# Nanobody design against a bacterial DUF2853 family protein

Target, DUF2853 family protein: MADWAADVKKYAPDADDTVIAGIVKHCGIALQSADSSLVSFSDPAELARVRESFLKKKLGLTEDDASLDAAISSVGAKLAGTSRRNRVTVYYLLADHFGKLSLFG

Starting nanobody (numbered sequentially, not by an antibody scheme): QVKLQESGGGLVQPGESLTLSCAVSVRIESFNFLGWYRQAPGKQREMVASILGVGRLLYLDSVKGRFTVSRDNTKNTVKLQMNSLKPEDTAIYYCNADLGDYLGDYDYWGQGTQVTVSS

Structure prediction before any mutation:
């Protein structure tokens, strides 16, 4: 199935398929449910989890919360043209924003 | 119920080595994060070394080159080799395993093992 990669490439046309596959593997069982395969930008608890669990813990980022939240908002703005914000795409764009794509390749 | 159990802590002299081990009660392949944190008295807990589910390793800068994290999928264990230990490495070391960023409540911690490096 290439639906995850196709969506990433709408926003990052030169995205490396190996990196995308690594992010798909990272998301794991979250991709087996329609609800958990999406990120809700209107849910503060979900955005806090993206900040704490993905940005800080998995990407190893040490920036302050305001800077990390601004990056999350920036990715959300890129995806504002769609109601379905795929977790794979959100995570790809965040990792790209912070220069951390190589963690998944 | 996922259980994590640390072992291998102790009292050592500067420059010596210790190996910490974390036994995990389930298959460790299902986690997207396996790692070690430490907390010294009066300080915030900090990540020391970790293994992402894709196999990439992350290290705290101050331990890079001295500590090595690894896993044994057959024995369901995560290990931390700590070489060239310094007094500032004195802390309680905690094993941590995380099933996913979305799932929230699947962040599991061990009880901790004390490492003391004499000054």
């Amino acid at each position: 199935m290439a639906d995850w990669a196709a969506d990433v490439k709408k926003y990052a046309p030169d995205a490396d398929d190996t990196v995308i596959a690594g992010i798909v593997k990272h998301c794991g069982i979250a991709l087996q449910s329609a609800d958990s395969s999406l990120v809700s930008f209107s849910d503060p608890a979900e955005l806090a989890r993206v900040r704490e669990s993905f940005l800080k813990k998995k990407l190893g980022l040490t920036e302050d919360d305001a800077s990390l939240d601004a990056a999350i908002s920036s990715v959300g703005a890129k995806l504002a043209g769609t109601s379905r914000r795929n977790r794979v795409t959100v995570y790809y764009l965040l990792a790209d924003h912070f220069g951390k794509l190589s963690l998944f390749g | 119920q996922v259980k994590l159990q640390e072992s291998g802590g102790g009292l050592v002299q500067p420059g010596e080595s210790l190996t910490l081990s974390c036994a995990v009660s389930v298959r460790i392949e299902s986690f997207n994060f396996l790692g070690w944190y430490r907390q010294a008295p009066g300080k915030q807990r900090e990540m020391v070394a970790s293994i992402l589910g894709v196999g990439r390793l992350l290290y705290l800068d101050s331990v890079k080159g001295r500590f090595t994290v690894s896993r044994d999928n057959t024995k369901n264990t995560v290990k931390l080799q700590m070489n060239s230990l310094k007094p500032e490495d004195t802390a309680i070391y905690y094993c941590n395993a995380d099933l996913g960023d979305y799932l929230g409540d699947y962040d599991y911690w061990g009880q901790g093992t004390q490492v003391t490096v004499s000054s």

All structures and outcomes here are computed predictions, and none was tested experimentally.

## Round 1: Asn32→Tyr

The binder's Asn32, in CDR1, lay against target His26 and hydrogen-bonded to its backbone and to target Lys58. As a result of Asn32→Tyr, predicted affinity fell sharply from that of the starting design, which remained the parent sequence. The mutant had no reliable binding pose. A large aromatic ring probably could not reproduce the bonds made by the short amide.

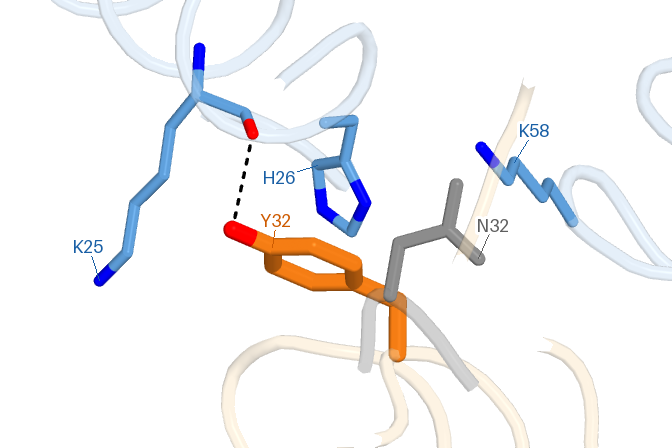
Asn32→Tyr beside target Lys25, His26 and Lys58, with the old side chain gray, the new one orange and target residues blue. These views use one predicted model apiece and draw its polar contacts as dashes; the text goes by what most predictions agree on, which may be fewer bonds.

## Round 2: Arg56→His

Arg56, in the binder's CDR2, packed against target Leu103. The Arg56→His mutant was expected to bind far less avidly than the parent sequence and was dropped. It could not be placed on the target with confidence. Histidine is shorter and mostly uncharged, so reach or charge may have mattered, although the packing contact alone hardly explains so large a loss.

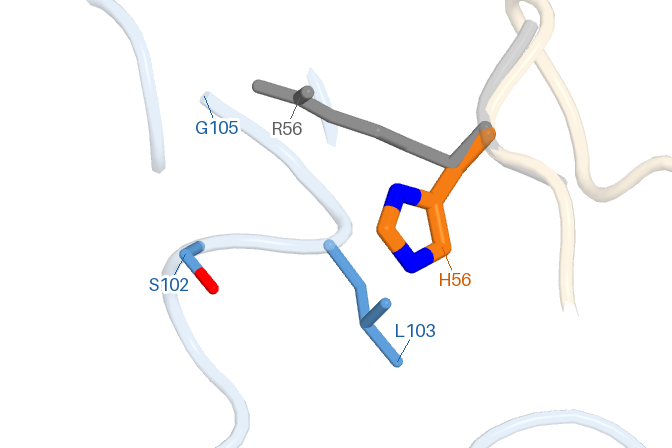
Arg56→His overlaid on the parent's pose, with target Ser102, Leu103 and Gly105.

## Round 3: Asn32→Gln

This swap lengthened the binder amide that bonded to target His26 and Lys58 by one methylene. For predicted binding, Asn32→Gln was very harmful, and the parent sequence was kept. No dependable pose emerged. Since both glutamine and tyrosine failed, hydrogen-bonding ability seemed insufficient: the polar group probably had to sit at asparagine's distance from the backbone.

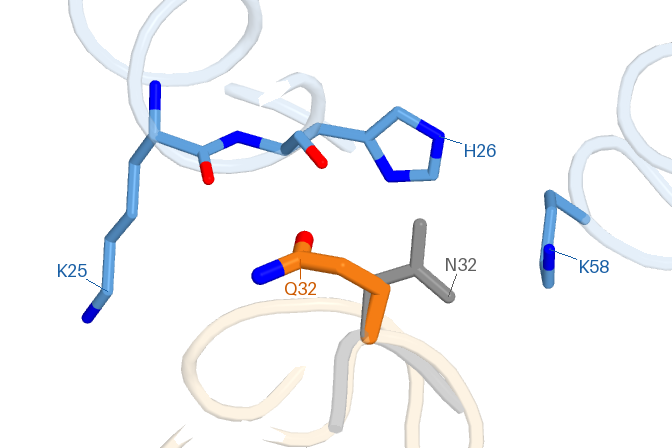
Asn32→Gln overlaid on the parent's pose, with target Lys25, His26 and Lys58.

## Round 4: Gly100→Ala

Gly100, in the binder's CDR3, only grazed target Ser53. With Gly100→Ala, computed affinity increased, and the mutant became the parent sequence. The alanine packed against target Ile29. Its methyl group likely added hydrophobic contact at little cost in space, and replacing glycine may also have steadied the loop.

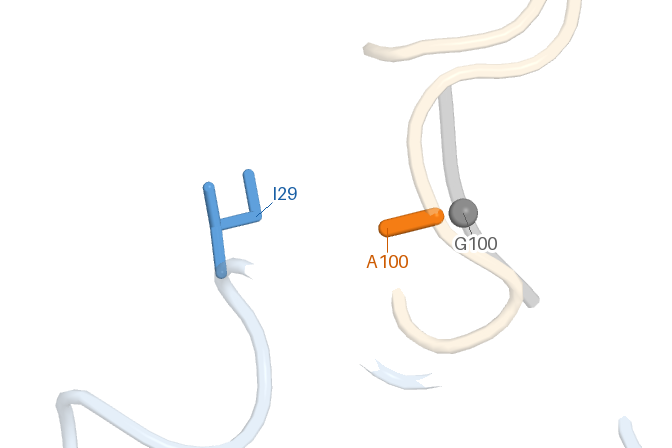
Gly100→Ala with target Ile29.

## Round 5: Asp98→Ile

The binder's Asp98, in CDR3, formed salt bridges with target Lys57 and Lys58 and also packed against the latter. The Asp98→Ile mutant was predicted to bind much more weakly than the parent sequence and was discarded. Its position on the target was uncertain. Isoleucine presumably left the lysines without a shared countercharge and put a greasy, branched group beside their charged tips.

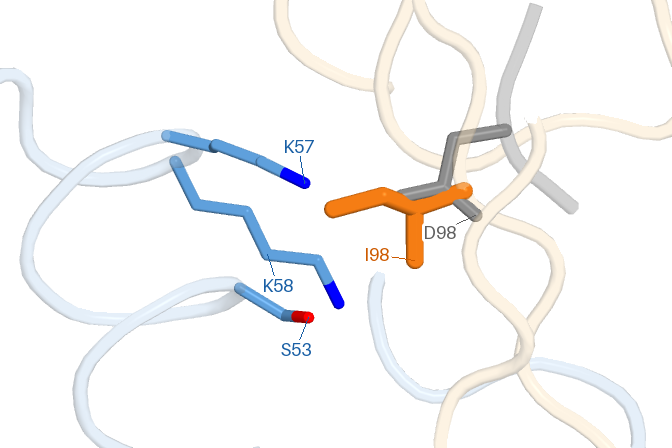
Asp98→Ile with target Ser53, Lys57 and Lys58.

## Round 6: Arg56→His

This swap was tried again, now in the Ala100 background, where binder Arg56 still rested on target Leu103. For modelled binding, Arg56→His was strongly detrimental, so the parent sequence stood. Once more there was no trustworthy pose. The gain in CDR3 apparently could not offset whatever the arginine supplied in CDR2.

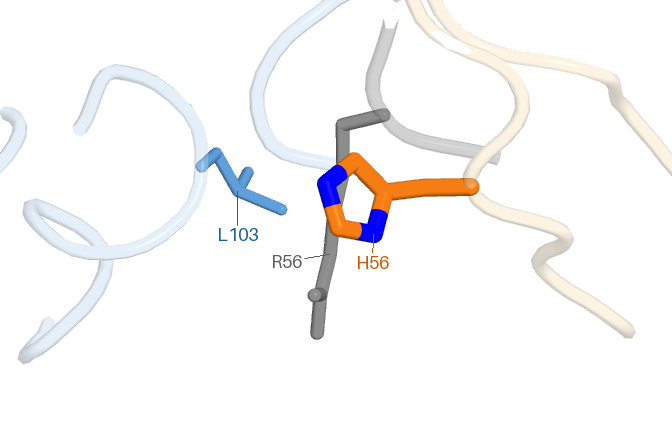
Arg56→His with target Leu103.

## Round 7: Leu52→Tyr

Leu52, in the binder's CDR2, packed against target Lys58 and Leu103. Following Leu52→Tyr, predicted affinity dropped steeply, and the swap was not kept. The mutant lacked a convincing docked arrangement. Leucine suits the hydrocarbon stem of a lysine and the side chain of another leucine, whereas the longer, rigid tyrosine may have crowded that space.

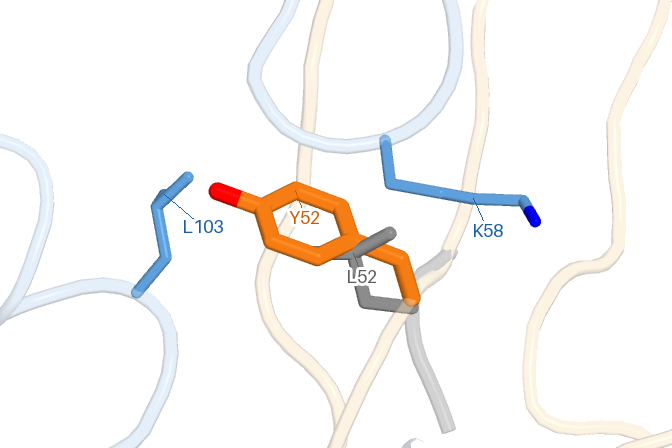
Leu52→Tyr overlaid on the parent's pose, with target Lys58 and Leu103.

## Round 8: Asp101→Gly

The binder's Asp101, in CDR3, hydrogen-bonded to target His26 and Ser53, packed against His26 and Tyr91, and formed a salt bridge with Lys58. The Asp101→Gly mutant was expected to bind far less tightly than the parent sequence and was set aside.

Glycine only brushed target Arg49 and Ser53, and other contacts shifted. Binder Tyr102 left target Ser36, gaining a hydrogen bond to the Cys27 backbone and packing on Tyr91, while binder Leu103 met target Ala30. In CDR2, Gly53 lost its backbone hydrogen bond to target Lys25, and Val54 lost contact with target Gly22. The new contacts evidently did not make up for a carboxylate that had tied several target residues together.

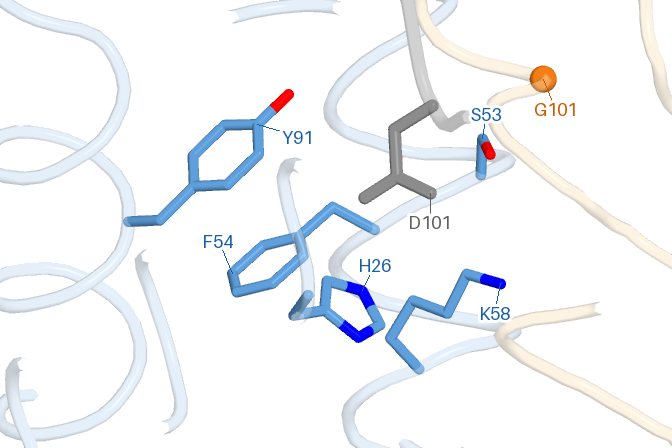
Asp101→Gly with target His26, Ser53, Phe54, Lys58 and Tyr91.

## Round 9: Leu99→Met

Leu99, in the binder's CDR3, leaned on target Ile29. For predicted binding, Leu99→Met made little difference, and the parent sequence retained leucine. Methionine made only glancing contact with target His26, Cys27 and Ile29. One hydrophobic residue seemed to serve about as well as the other, which suggested that close packing here was not essential.

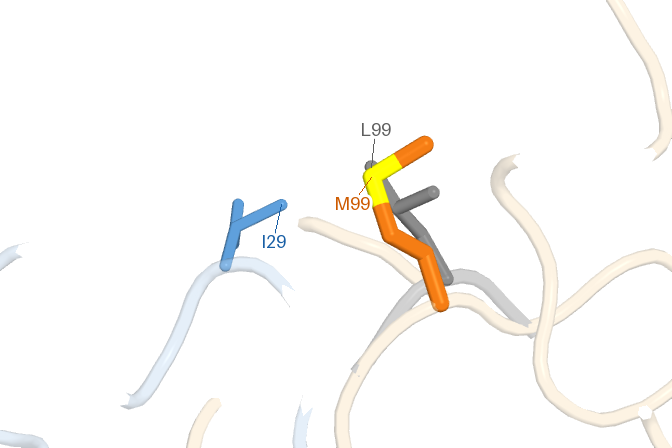
Leu99→Met with target Ile29.

## Round 10: Leu103→Pro

The binder's own Leu103, in CDR3, had no persistent contact with the target. As a result of Leu103→Pro, modelled affinity rose, and proline joined Ala100 in the parent sequence. The new ring packed against target Arg49. Proline also restricts the backbone, so it may have helped hold neighboring binder residues Asp101 and Tyr102 in position.

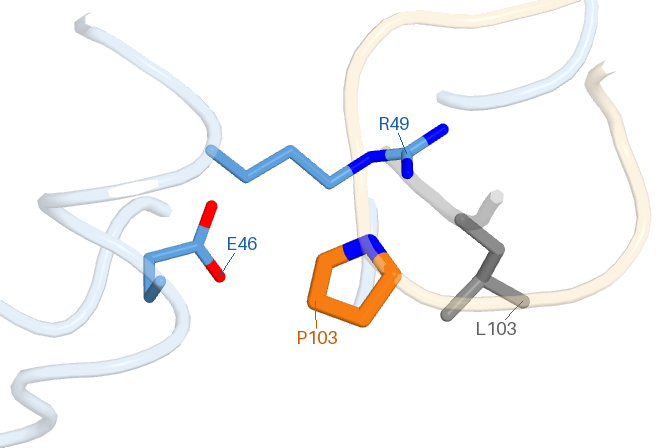
Binder Leu103→Pro with target Glu46 and Arg49.

## Round 11: Asp107→Tyr

Asp107, near the end of the binder's CDR3, formed a salt bridge with target Lys57. The Asp107→Tyr mutant was predicted to bind much less avidly than the parent sequence and was not carried forward. No well-defined complex was obtained. Binder Asp98 was still available to pair with that lysine, so the loss suggested that both acids were needed, though tyrosine's bulk may have contributed.

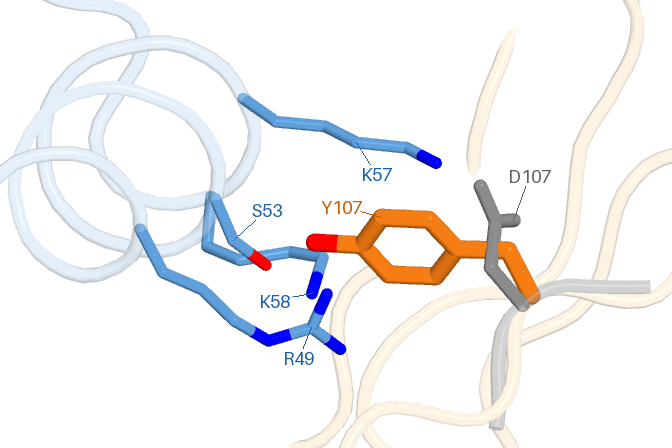
Asp107→Tyr overlaid on the parent's pose, with target Arg49, Ser53, Lys57 and Lys58.

## Round 12: Arg56→Leu

Here an aliphatic side chain replaced the binder arginine that lay on target Leu103. For computed binding, Arg56→Leu was severely damaging, and arginine stayed. The mutant had no credible pose. If hydrophobic contact had been the only requirement, leucine might have served. Both leucine and histidine lack arginine's length and firm positive charge, but the contacts did not reveal which property, if either, mattered.

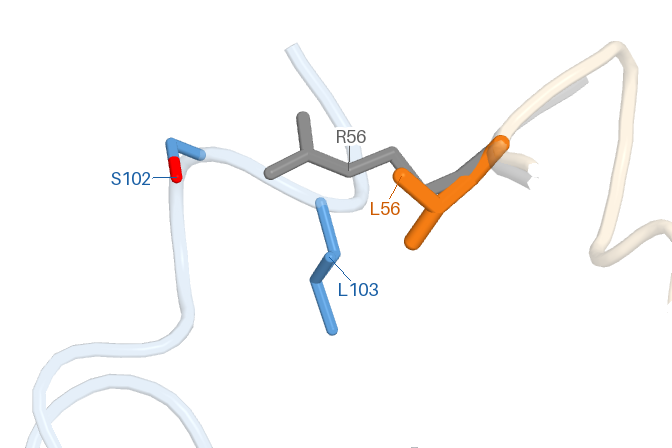
Arg56→Leu overlaid on the parent's pose, with target Ser102 and Leu103.

## Round 13: Tyr102→Glu

The binder's Tyr102, in CDR3, packed against target Ala30, Ser36 and Arg87. After Tyr102→Glu, predicted affinity decreased greatly, leaving the parent sequence unchanged. The binding mode could not be established. Although glutamate could in principle pair with the arginine, this patch probably needed the broad surface of a ring more than another negative charge.

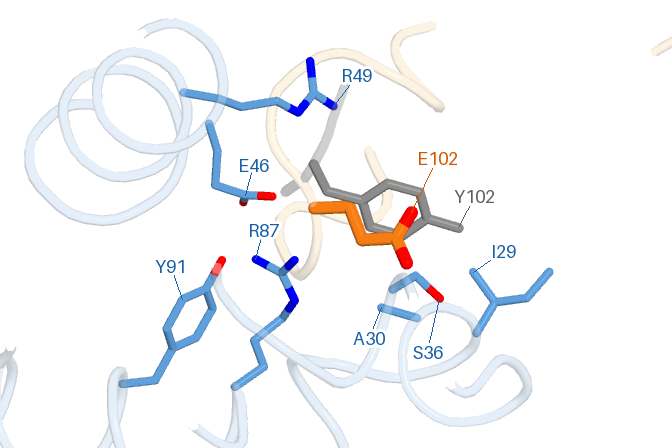
Tyr102→Glu overlaid on the parent's pose, with target Ile29, Ala30, Ser36, Glu46, Arg49, Arg87 and Tyr91.

## Round 14: Asn32→Tyr

This swap was repeated with Ala100 and Pro103 in place. Binder Asn32 now hydrogen-bonded to the side chain of target His26 as well as its backbone, while still packing on it and bonding to target Lys58. The Asn32→Tyr mutant was expected to bind far more weakly than the parent sequence and was rejected. Again no reliable pose was found, consistent with a tight polar site that could not take a longer side chain.

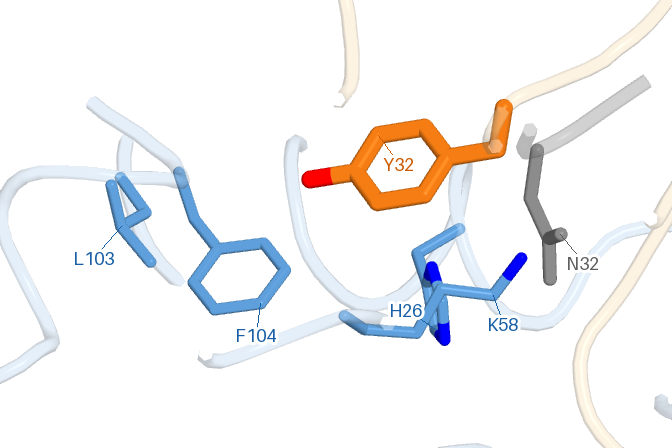
Asn32→Tyr with target His26, Lys58, Leu103 and Phe104.

## Round 15: Val54→Pro

Val54, in the binder's CDR2, sat against target Gly22 and Phe104. For predicted binding, Val54→Pro was highly unfavorable, and valine was retained. Proline made no lasting contact with the target, and binder framework residue Tyr37 lost its packing on target Lys57. Proline's backbone constraint may have bent CDR2 away from the hydrophobic patch and shifted the binder slightly.

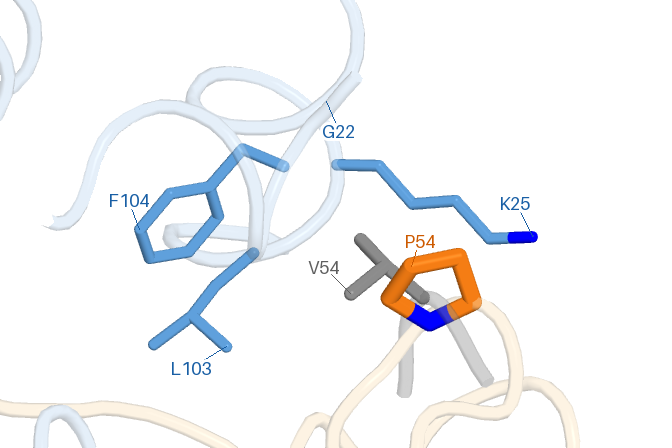
Val54→Pro with target Gly22, Lys25, Leu103 and Phe104.

## Round 16: Leu58→Arg

The binder's Leu58, in CDR2, made only faint contact with target Lys57 and Lys58. As a result of Leu58→Arg, computed affinity increased, and the mutant became the parent sequence.

The arginine hydrogen-bonded to the backbone of both lysines. They lie near the end of a helix, where exposed carbonyl oxygens welcome hydrogen-bond donors, which may explain why a positive residue suited such a positive patch. The gain came despite lost packing of binder Tyr37 on target Lys57 and of binder Tyr106 on target Ile29.

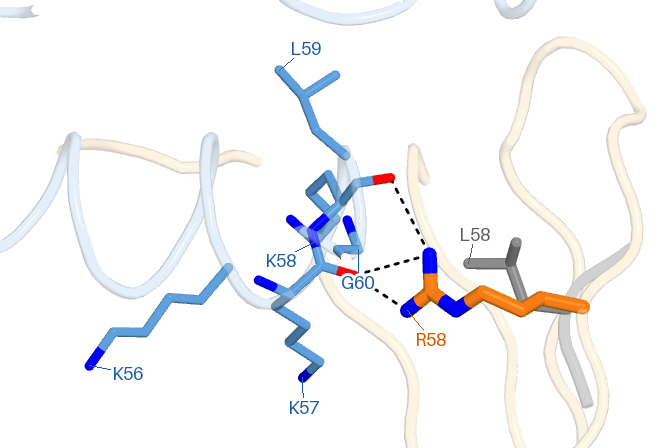
Binder Leu58→Arg with target Lys56, Lys57, Lys58, Leu59 and Gly60.

## The best design and what the target favors

The best design carried Leu58→Arg/Gly100→Ala/Leu103→Pro and was predicted to bind far better than the starting nanobody, with a confidently modelled interface.

Final sequence: QVKLQESGGGLVQPGESLTLSCAVSVRIESFNFLGWYRQAPGKQREMVASILGVGRLRYLDSVKGRFTVSRDNTKNTVKLQMNSLKPEDTAIYYCNADLADYPGDYDYWGQGTQVTVSS

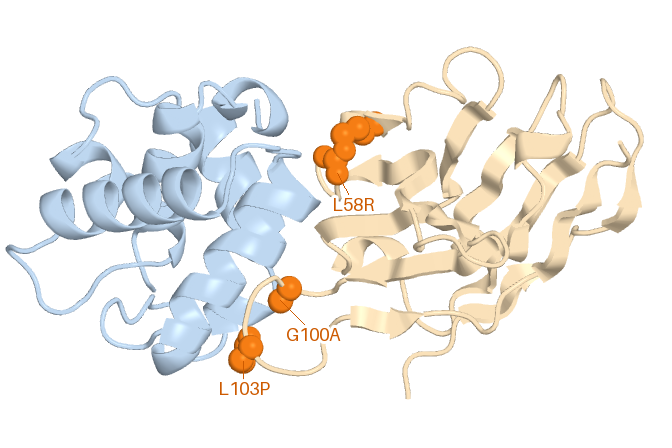
The final complex, with the target pale blue, the binder pale orange and the side chains that differ from the start as orange spheres.

The predictions favored a binder built around target Lys57, Lys58 and His26. Acidic side chains at binder positions 98, 101 and 107 paired with the lysines, and Asp101 also hydrogen-bonded to target His26, Ser53 and Tyr91. The short amide of binder Asn32 linked target His26 and Lys58, and the long donor side chain of binder Arg58 reached the lysines' backbone. Binder Phe33 and Asn96, never varied, added packing and a hydrogen bond.

Around this polar center, the models favored modest aliphatic residues in CDR2, with Leu52 against target Lys58 and Val54 against target Gly22, Lys25 and Phe104. They also favored Arg56 on target Leu103, for unclear reasons, and the aromatic Tyr102 against target Ser36, Arg49 and Arg87.

All the predicted gains came at binder positions that had made little or no contact. Alanine at 100 and proline at 103 may have acted partly through loop shape, since their new contacts were not evident in the final complex. Position 99 accepted leucine or methionine. The predictions argued against removing any of the three acids, enlarging binder residues 32 or 52, shortening Arg56, putting proline at 54, or trading the ring at 102 for an acid.